Engineer: This site on GroES, the bacterial co-chaperonin, mixes exposed hydrophobic side chains with arginines and acidic residues. How does a binder cover the greasy parts while accommodating both kinds of charge?

The target sequence is MKIRPLDDRVVVEPSEPEEKTAGGIVLPDTAREKPLHGKVIAAGPGKLLEKSGERGKMSVKVGDTVIYGKYSGTEVELEGEKYVILRESDILAIQE

The starting minibinder, 64 residues long, is MSYIERYQKKMEQMSDEELYEFADEAMDEFEEMLKNGEVSQEDFLEMLEFLTEKQDKLDKRRNS

Computed backbone of the complex, before any changes:
Amino acid sequence: MKIRPLDDRVVVEPSEPEEKTAGGIVLPDTAREKPLHGKVIAAGPGKLLEKSGERGKMSVKVGDTVIYGKYSGTEVELEGEKYVILRESDILAIQE
Amino acid sequence: MSYIERYQKKMEQMSDEELYEFADEAMDEFEEMLKNGEVSQEDFLEMLEFLTEKQDKLDKRRNS
Repeated sequence: MKIRPLDDRVVVEPSEPEEKTAGGIVLPDTAREKPLHGKVIAAGPGKLLEKSGERGKMSVKVGDTVIYGKYSGTEVELEGEKYVILRESDILAIQE
Repeated sequence: MSYIERYQKKMEQMSDEELYEFADEAMDEFEEMLKNGEVSQEDFLEMLEFLTEKQDKLDKRRNS
């Protein structure tokens, strides 16, 4: 699959797919956002730096496992698989 | 008129610097529209490909 995010965006495949509840609203514990894990499948070239005109270095690379907030980013579906497009700033941590 | 045709028309009057900013803003807008159900997955991905190709051309011109 070929997807190339713009600038400092990153495409992540969630490691645990968003679990739906049977019945829709059964899950009670919204006690704050539980972070999600996902694998980076594509990363943009970096944000264009206003002063230099160069692109900033991306902190993540394809293959990294990252931690991000449950409601961060934008869900997109590619070939029946769900992915999330995040800004680099939405990434809380990188698991090595 | 398709989203791409509308955006291309707007972009004809922009400098390279404006095009970089516009593409970033347009991508944010389409992400929001996808969340709100205003565009389909297909339209979103088409715009992404369009904007990515434009950025590639701008980058090549800047680096040549």

Analyst: Every structure and outcome here is computed from modeled complexes, not measured. The binder's helix 2 lies against target Arg9, Arg87 and Thr74. Its helix 3 runs from target Val76 past Ile3 and Leu6 to Arg55.

Engineer: The first step swaps binder Tyr20 to Ile, Asp24 to Lys, Thr52 to Trp and Glu53 to Tyr. What happens?

Analyst: It comes out behind the start in the prediction. Binder Asp24 forms salt bridges with target Arg9 and Arg87, whereas Lys24 holds no lasting contact and is plausibly repelled. Binder Trp52 reaches target Leu6, but Asp56 loses its bridge to target Arg4. No single swap can be blamed.

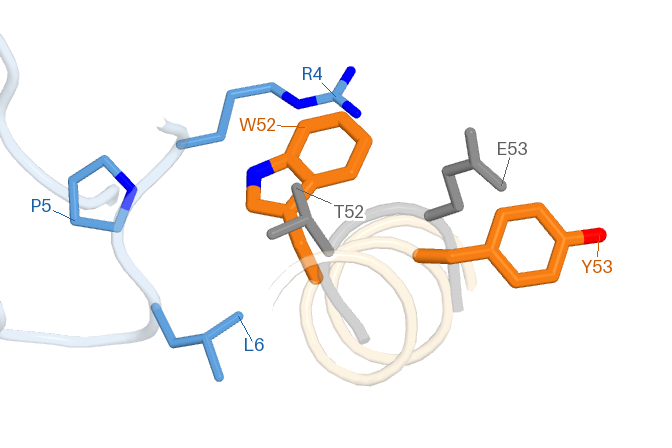
Binder Thr52 to Trp and Glu53 to Tyr near target Arg4, Pro5 and Leu6, with old side chains gray, new ones orange and target residues blue. These views use one predicted model apiece and draw its polar contacts as dashes; the text goes by what most predictions agree on, which may be fewer bonds.

Engineer: What about binder Glu17 to Asp and Glu53 to Val?

Analyst: Both are predicted to be tolerated, without gain. Neither position engages the target consistently before or after, and the start remains the running best.

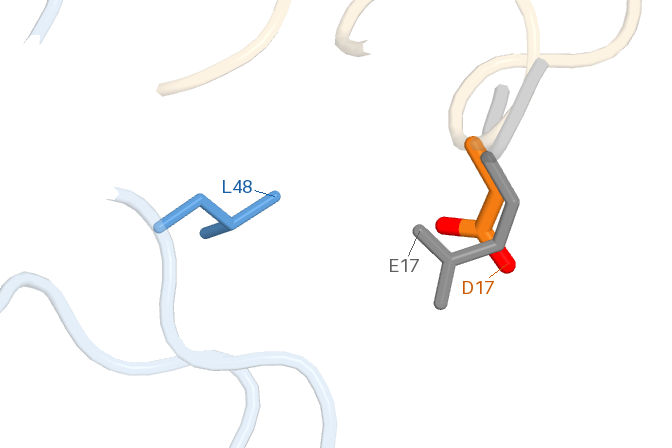
Binder Glu17 to Asp, with target Leu48.

Engineer: And binder Asp28 to Thr in helix 2, with Leu45 to Phe in helix 3?

Analyst: Expected affinity is about the same, so neither is kept. Binder Thr28 replaces salt bridges to target Arg9 and Arg87 with a hydrogen bond to Arg9. Binder Phe45 keeps target Val76 and Leu78 and adds Ile3. The effects may cancel, or both may be small.

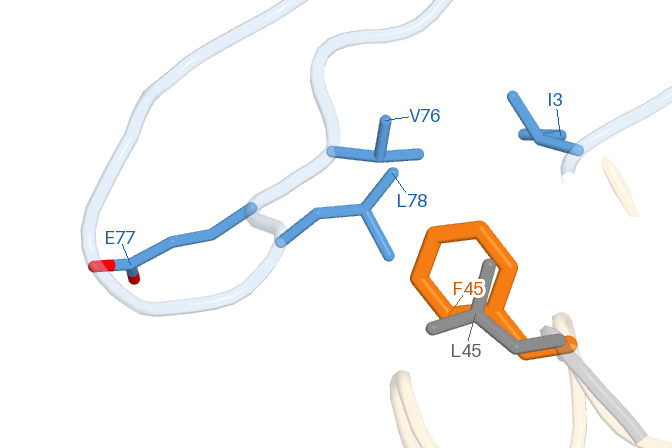
Binder Leu45 to Phe, with target Ile3, Val76 and Leu78.

Engineer: Suppose the swaps are binder Asp24 to Arg and Glu31 to Thr.

Analyst: That is expected to be a weaker binder. Both helix 2 carboxylates pair with target Arg9, and their replacements only graze the surface. Removing those partners while placing a positive charge nearby probably explains the loss.

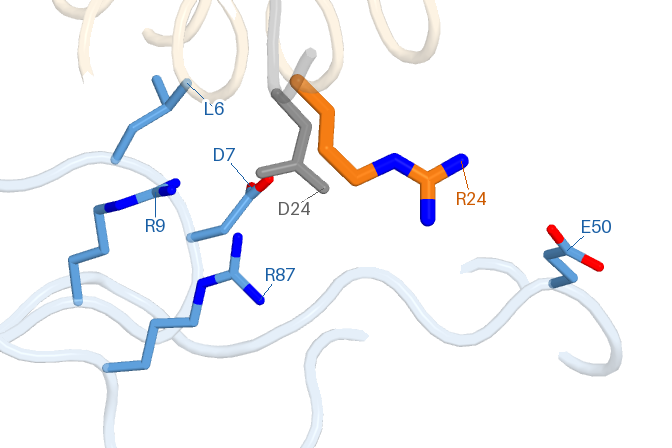
Binder Asp24 to Arg, with target Asp7, Arg9 and Arg87.

Engineer: How do binder Glu21 to Arg, Gln41 to Asn and Gln55 to Glu fare?

Analyst: They come out ahead in the prediction and make the new running best. Binder Glu55 turns a hydrogen bond with target Arg55 into a salt bridge, despite sitting near target Asp7. Binder Arg21 removes a negative charge beside target Glu50, while Asn41 keeps the hydrogen bond to the backbone of target Glu77. Better charge matching is a plausible cause.

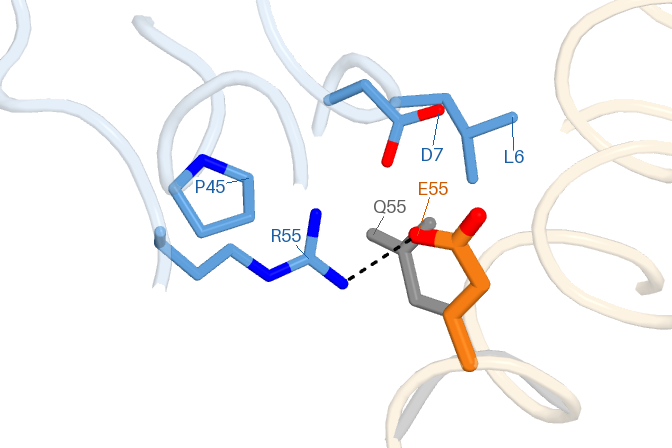
Binder Gln55 to Glu, with target Leu6, Asp7 and Arg55.

Engineer: From there, what do binder Asp28 to Trp and Asp59 to Gln do?

Analyst: They are expected to reduce affinity. Binder Asp28 gives up its salt bridges to target Arg9 and Arg87, and Asp59 its bridge to target Arg55. The neutral replacements make little contact, apparently too little to compensate.

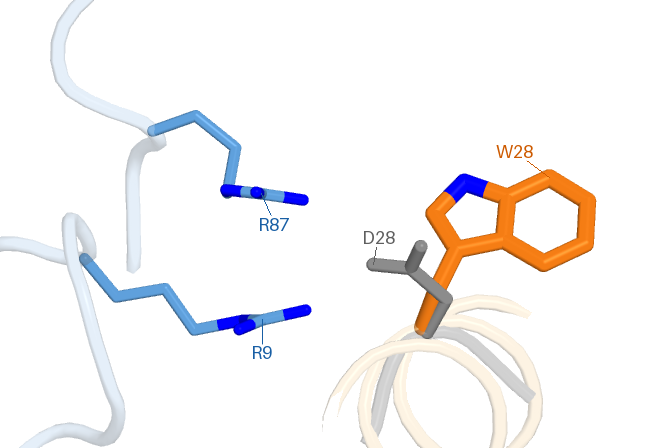
Binder Asp28 to Trp, with target Arg9 and Arg87.

Engineer: What of binder Asn41 to Ser and Asp43 to Glu, early in helix 3?

Analyst: The prediction is level, and the running best stays. Binder Ser41 still hydrogen-bonds to the backbone of target Glu77, suggesting that another small polar residue can do this job. Binder position 43 stays off the interface.

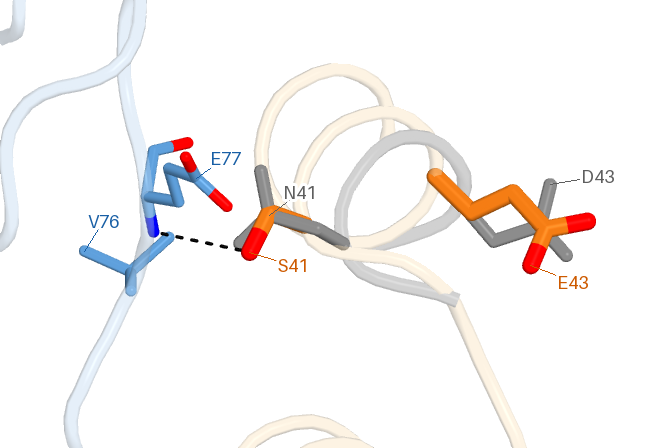
Binder Asn41 to Ser and Asp43 to Glu, with target Val76 and Glu77.

Engineer: Next come binder Tyr20 to Arg, Thr52 to Leu and Asp56 to Gln.

Analyst: Together they are predicted to be damaging. Binder Arg20 still rests on target Leu48 but brings positive charge near target Arg55. Binder Gln56 loses the salt bridge to target Arg4, and position 52 shifts from that arginine to target Leu6. Both charge changes look unfavorable.

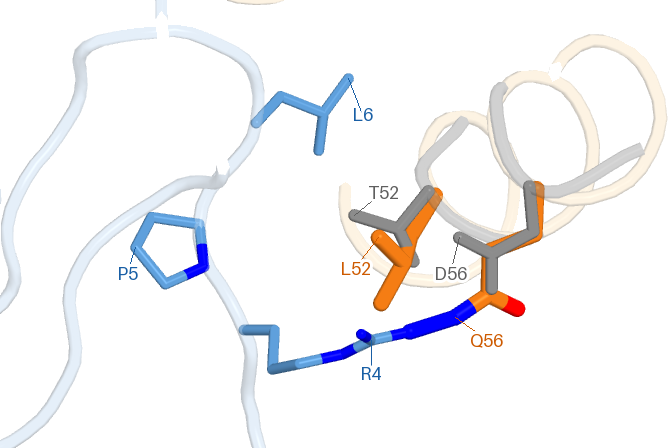
Binder Thr52 to Leu and Asp56 to Gln, with target Arg4 and Leu6.

Engineer: And binder Tyr20 to Ala, Glu55 to Trp, Asp59 to Glu and Arg62 to His?

Analyst: That design is less likely to bind, by the model. Binder Trp55 lies against target Leu6, Leu48 and Arg55, but neither it nor Glu59 forms a salt bridge with that arginine. Binder Ala20 hardly reaches target Leu48, and His62 loses the hydrogen bond to the backbone of target Gly53. The added bulk seems a poor exchange.

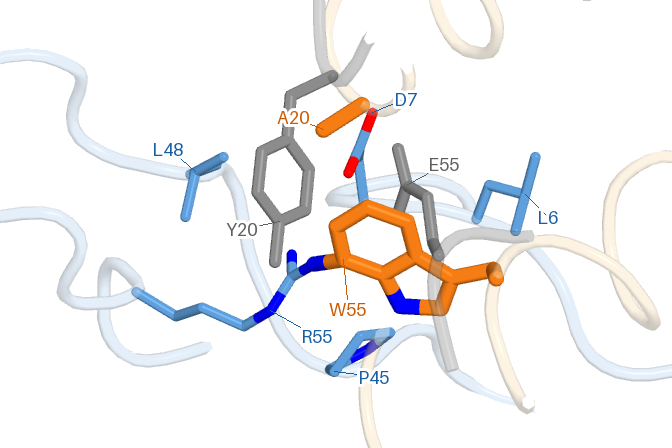
Binder Glu55 to Trp and Tyr20 to Ala, with target Leu6, Leu48 and Arg55.

Engineer: What follows from binder Ala23 to Phe, Asn41 to Tyr and Glu55 to Val?

Analyst: It comes out far behind in the prediction. No reliable bound arrangement emerges, so new contacts cannot be read. Binder Ala23 sits just at target Leu6, where a ring might crowd the interface, and Val55 cannot form a salt bridge with target Arg55.

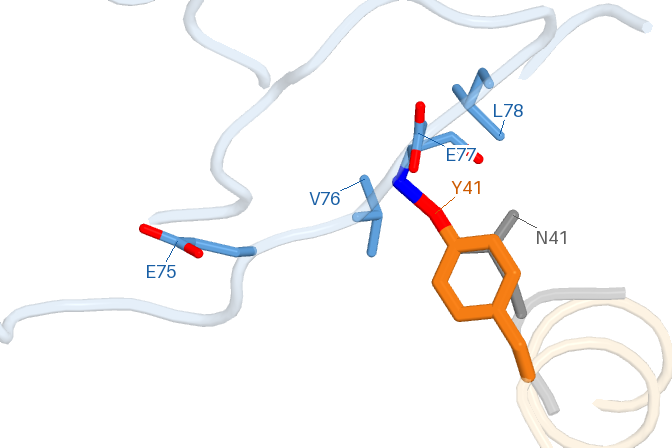
Binder Asn41 to Tyr, with target Val76, Glu77 and Leu78.

Engineer: Consider binder Asp24 to Thr, Leu34 to Ile, Asn41 to Ser and Phe44 to Val.

Analyst: A much weaker binder is expected, with no trustworthy placement on the target. In the running best, binder Phe44 covers target Val76 and Ile85, Leu34 covers target Thr74 and Val76, and Asp24 pairs with target Arg9 and Arg87. Since binder Ser41 is tolerated earlier, suspicion falls on the other swaps, all to beta-branched residues that suit helices less well.

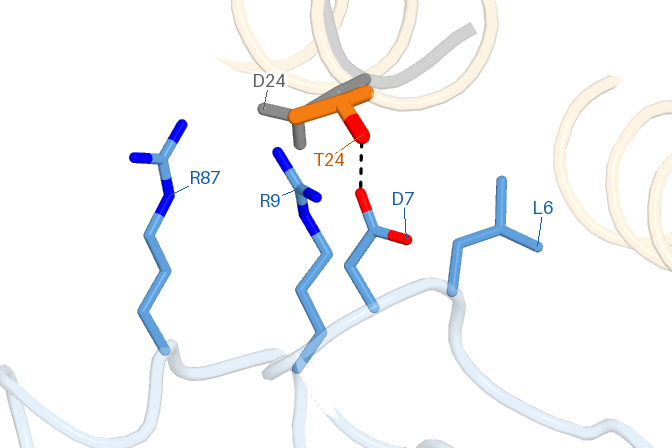
Binder Asp24 to Thr, with target Asp7, Arg9 and Arg87.

Engineer: How about binder Met27 to Ala with Glu55 to Trp?

Analyst: The pair is predicted to be severely damaging. Binder Met27 stretches from helix 2 across target Leu6 and Arg9, which alanine scarcely reaches. Binder Trp55 again forfeits the salt bridge to target Arg55. A gap in the central packing may compound that loss.

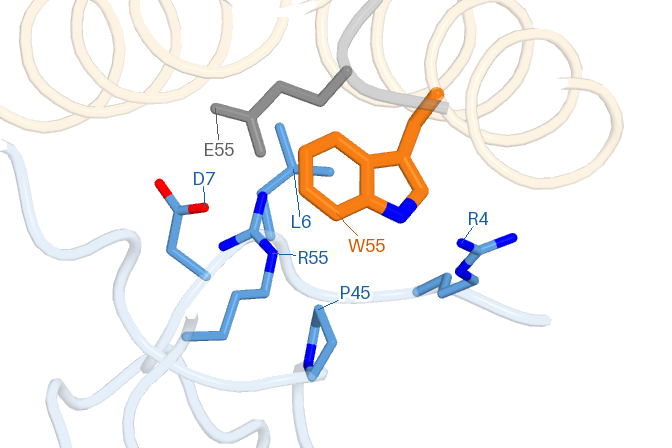
Binder Glu55 to Trp, with target Leu6, Pro45 and Arg55.

Engineer: Now take binder Tyr20 to Leu, Asp24 to Asn, Glu32 to Arg and Thr52 to Ala.

Analyst: This step is expected to enhance affinity and becomes the running best. Binder Asn24 hydrogen-bonds to target Arg9 and Arg87 without holding a negative charge near target Asp7 and Asp8, which may relieve repulsion. Binder Leu20 keeps target Leu48, Ala52 meets target Leu6 and makes a backbone hydrogen bond with target Arg4, and binder Arg32 stays clear. Binder Glu55 gains contacts with target Arg4, Pro45 and the Asp7 backbone, while binder Asp56 loses its salt bridge. The credit belongs to the group.

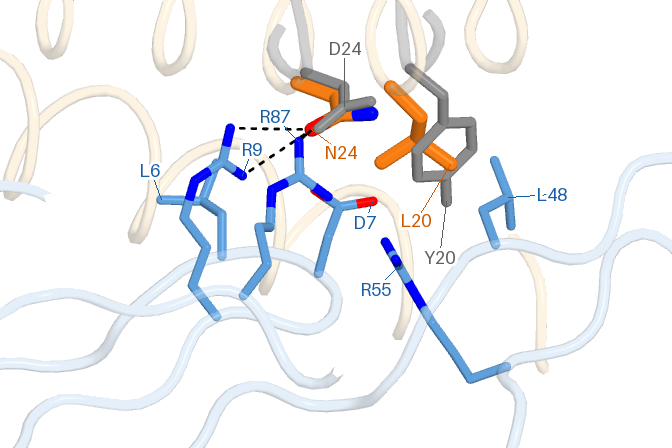
Binder Asp24 to Asn and Tyr20 to Leu, with target Asp7, Arg9, Leu48 and Arg87.

Engineer: What about binder Met1 to Ser at the chain's start and Glu53 to Asp in helix 3?

Analyst: They are predicted to be advantageous, and both carry forward. The contacts do not explain why. Binder Ser1 is off the interface and Asp53 only brushes target Arg4. Binder Ala52 now leans on that arginine instead of hydrogen-bonding, and binder Glu55 loses its bridge to it.

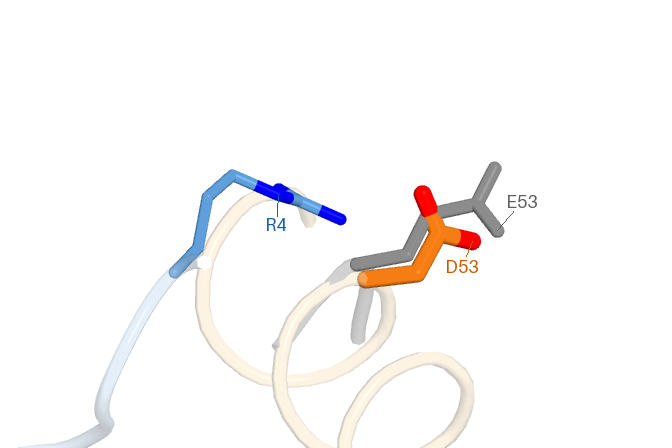
Binder Glu53 to Asp, with target Arg4.

Engineer: Then binder Glu17 to Arg, Asp56 to Glu and Lys57 to Met?

Analyst: The design is about as likely to bind, by the model, so the running best stands. Binder Arg17 hydrogen-bonds to the backbone of target Glu50, binder Glu56 bridges to target Arg4, and binder Met57 makes no lasting contact. Such polar contacts may gain little because water competes for them.

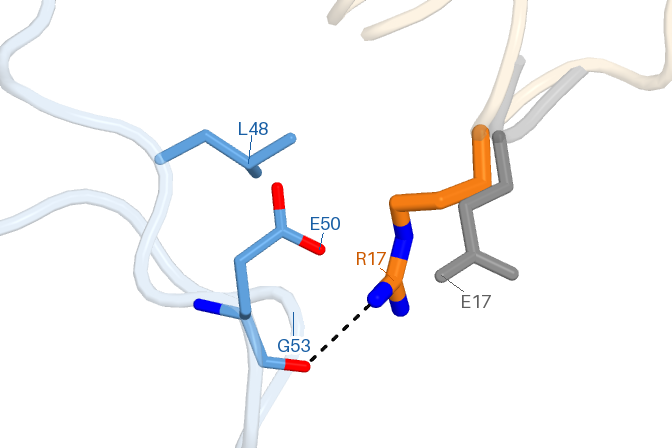
Binder Glu17 to Arg, with target Leu48, Glu50 and Gly53.

Engineer: And binder Val39 to Ile, Leu48 to Val and Asp56 to Glu?

Analyst: These are predicted to be tolerated, with no advantage, and are not kept. Binder Val48 still reaches target Ile3, and the binder's loop residue Ile39 is off the interface. The bridge from binder Glu56 to target Arg4 again brings no evident benefit.

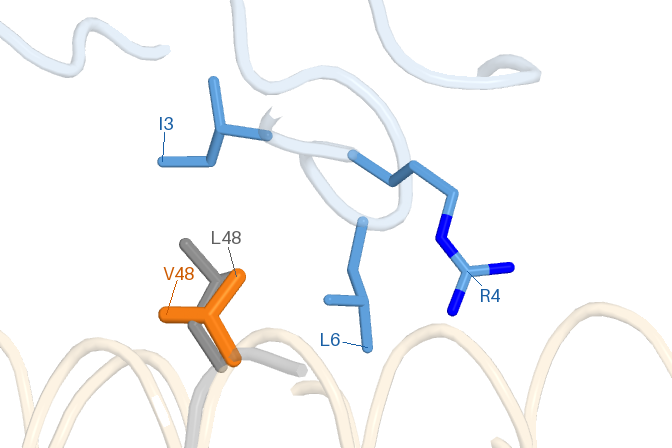
Binder Leu48 to Val, with target Ile3, Arg4 and Leu6.

Engineer: What do binder Met27 to Asp, Asp28 to Gln and Leu51 to Val give?

Analyst: They are expected to reduce affinity sharply, and the binder cannot be placed with confidence. Binder Met27 and Leu51 otherwise both touch target Leu6, so a carboxylate and a shorter side chain probably spoil that hydrophobic cluster. Binder Gln28 also lacks the charge that pairs with target Arg9 and Arg87.

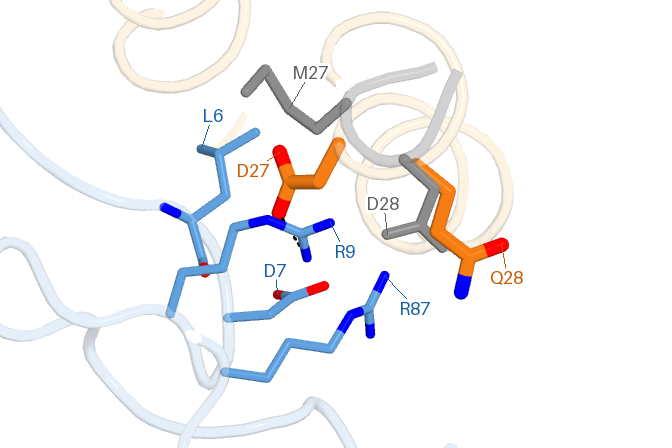
Binder Met27 to Asp and Asp28 to Gln, with target Leu6, Arg9 and Arg87.

Engineer: How do binder Leu34 to Phe, Lys35 to Glu, Leu48 to Phe and Arg62 to Leu compare?

Analyst: They come out behind in the prediction. Binder Phe48 spreads from target Ile3 onto Pro5, Leu6 and Ile85, and binder Phe34 keeps target Thr74 and Val76. However, the backbones of target Gly73 and Gly53 lose their hydrogen bonds from binder Lys35 and Arg62, though Glu35 bonds to target Thr74. Those losses, or crowding by the rings, may outweigh the wider packing.

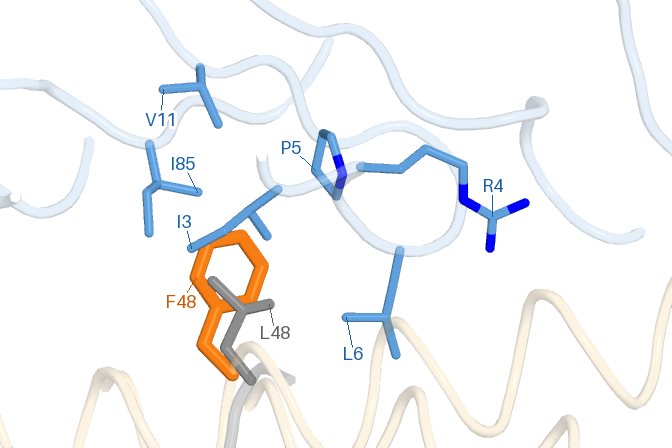
Binder Leu48 to Phe, with target Ile3, Pro5, Leu6 and Ile85.

Engineer: Which design is best overall?

Analyst: The one carrying binder Met1 to Ser, Tyr20 to Leu, Glu21 to Arg, Asp24 to Asn, Glu32 to Arg, Gln41 to Asn, Thr52 to Ala, Glu53 to Asp and Gln55 to Glu. It is expected to be a far stronger binder than the start, with a confidently modeled interface.

Its sequence is SSYIERYQKKMEQMSDEELLRFANEAMDEFERMLKNGEVSNEDFLEMLEFLADKEDKLDKRRNS

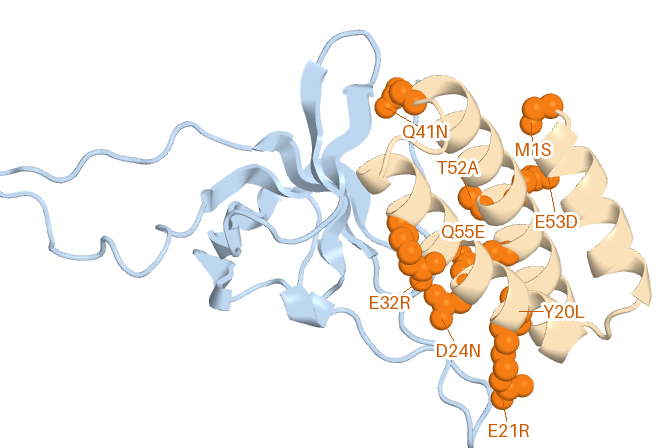
The whole final complex, with the target pale blue, the binder pale orange and side chains that differ from the start as orange spheres.

Engineer: So what does this target want from a binder?

Analyst: The predictions favor a hydrophobic core with well-matched polar residues around it, though grouped swaps make each position's role an inference. Binder Met27 and Leu51 cover target Leu6, binder Leu34, Phe44 and Leu45 surround target Val76, and leucine or valine at binder position 48 meets target Ile3.

Around that core, they favor binder Asp28 and Glu31 facing target Arg9, binder Glu55 and Asp59 facing target Arg55, and binder Arg21 pairing with target Glu50. Binder position 24, between target acids and arginines, suits neutral, hydrogen-bonding asparagine. They also favor a small polar residue at binder 41, a small one at 52, and keeping binder Lys35 and Arg62 to reach the target's backbone.

Designs fall behind in the predictions when they include positive charge at binder 24, bulk at 52, a hydrophobic residue at 55, or shorter side chains at 27, 44 or 51.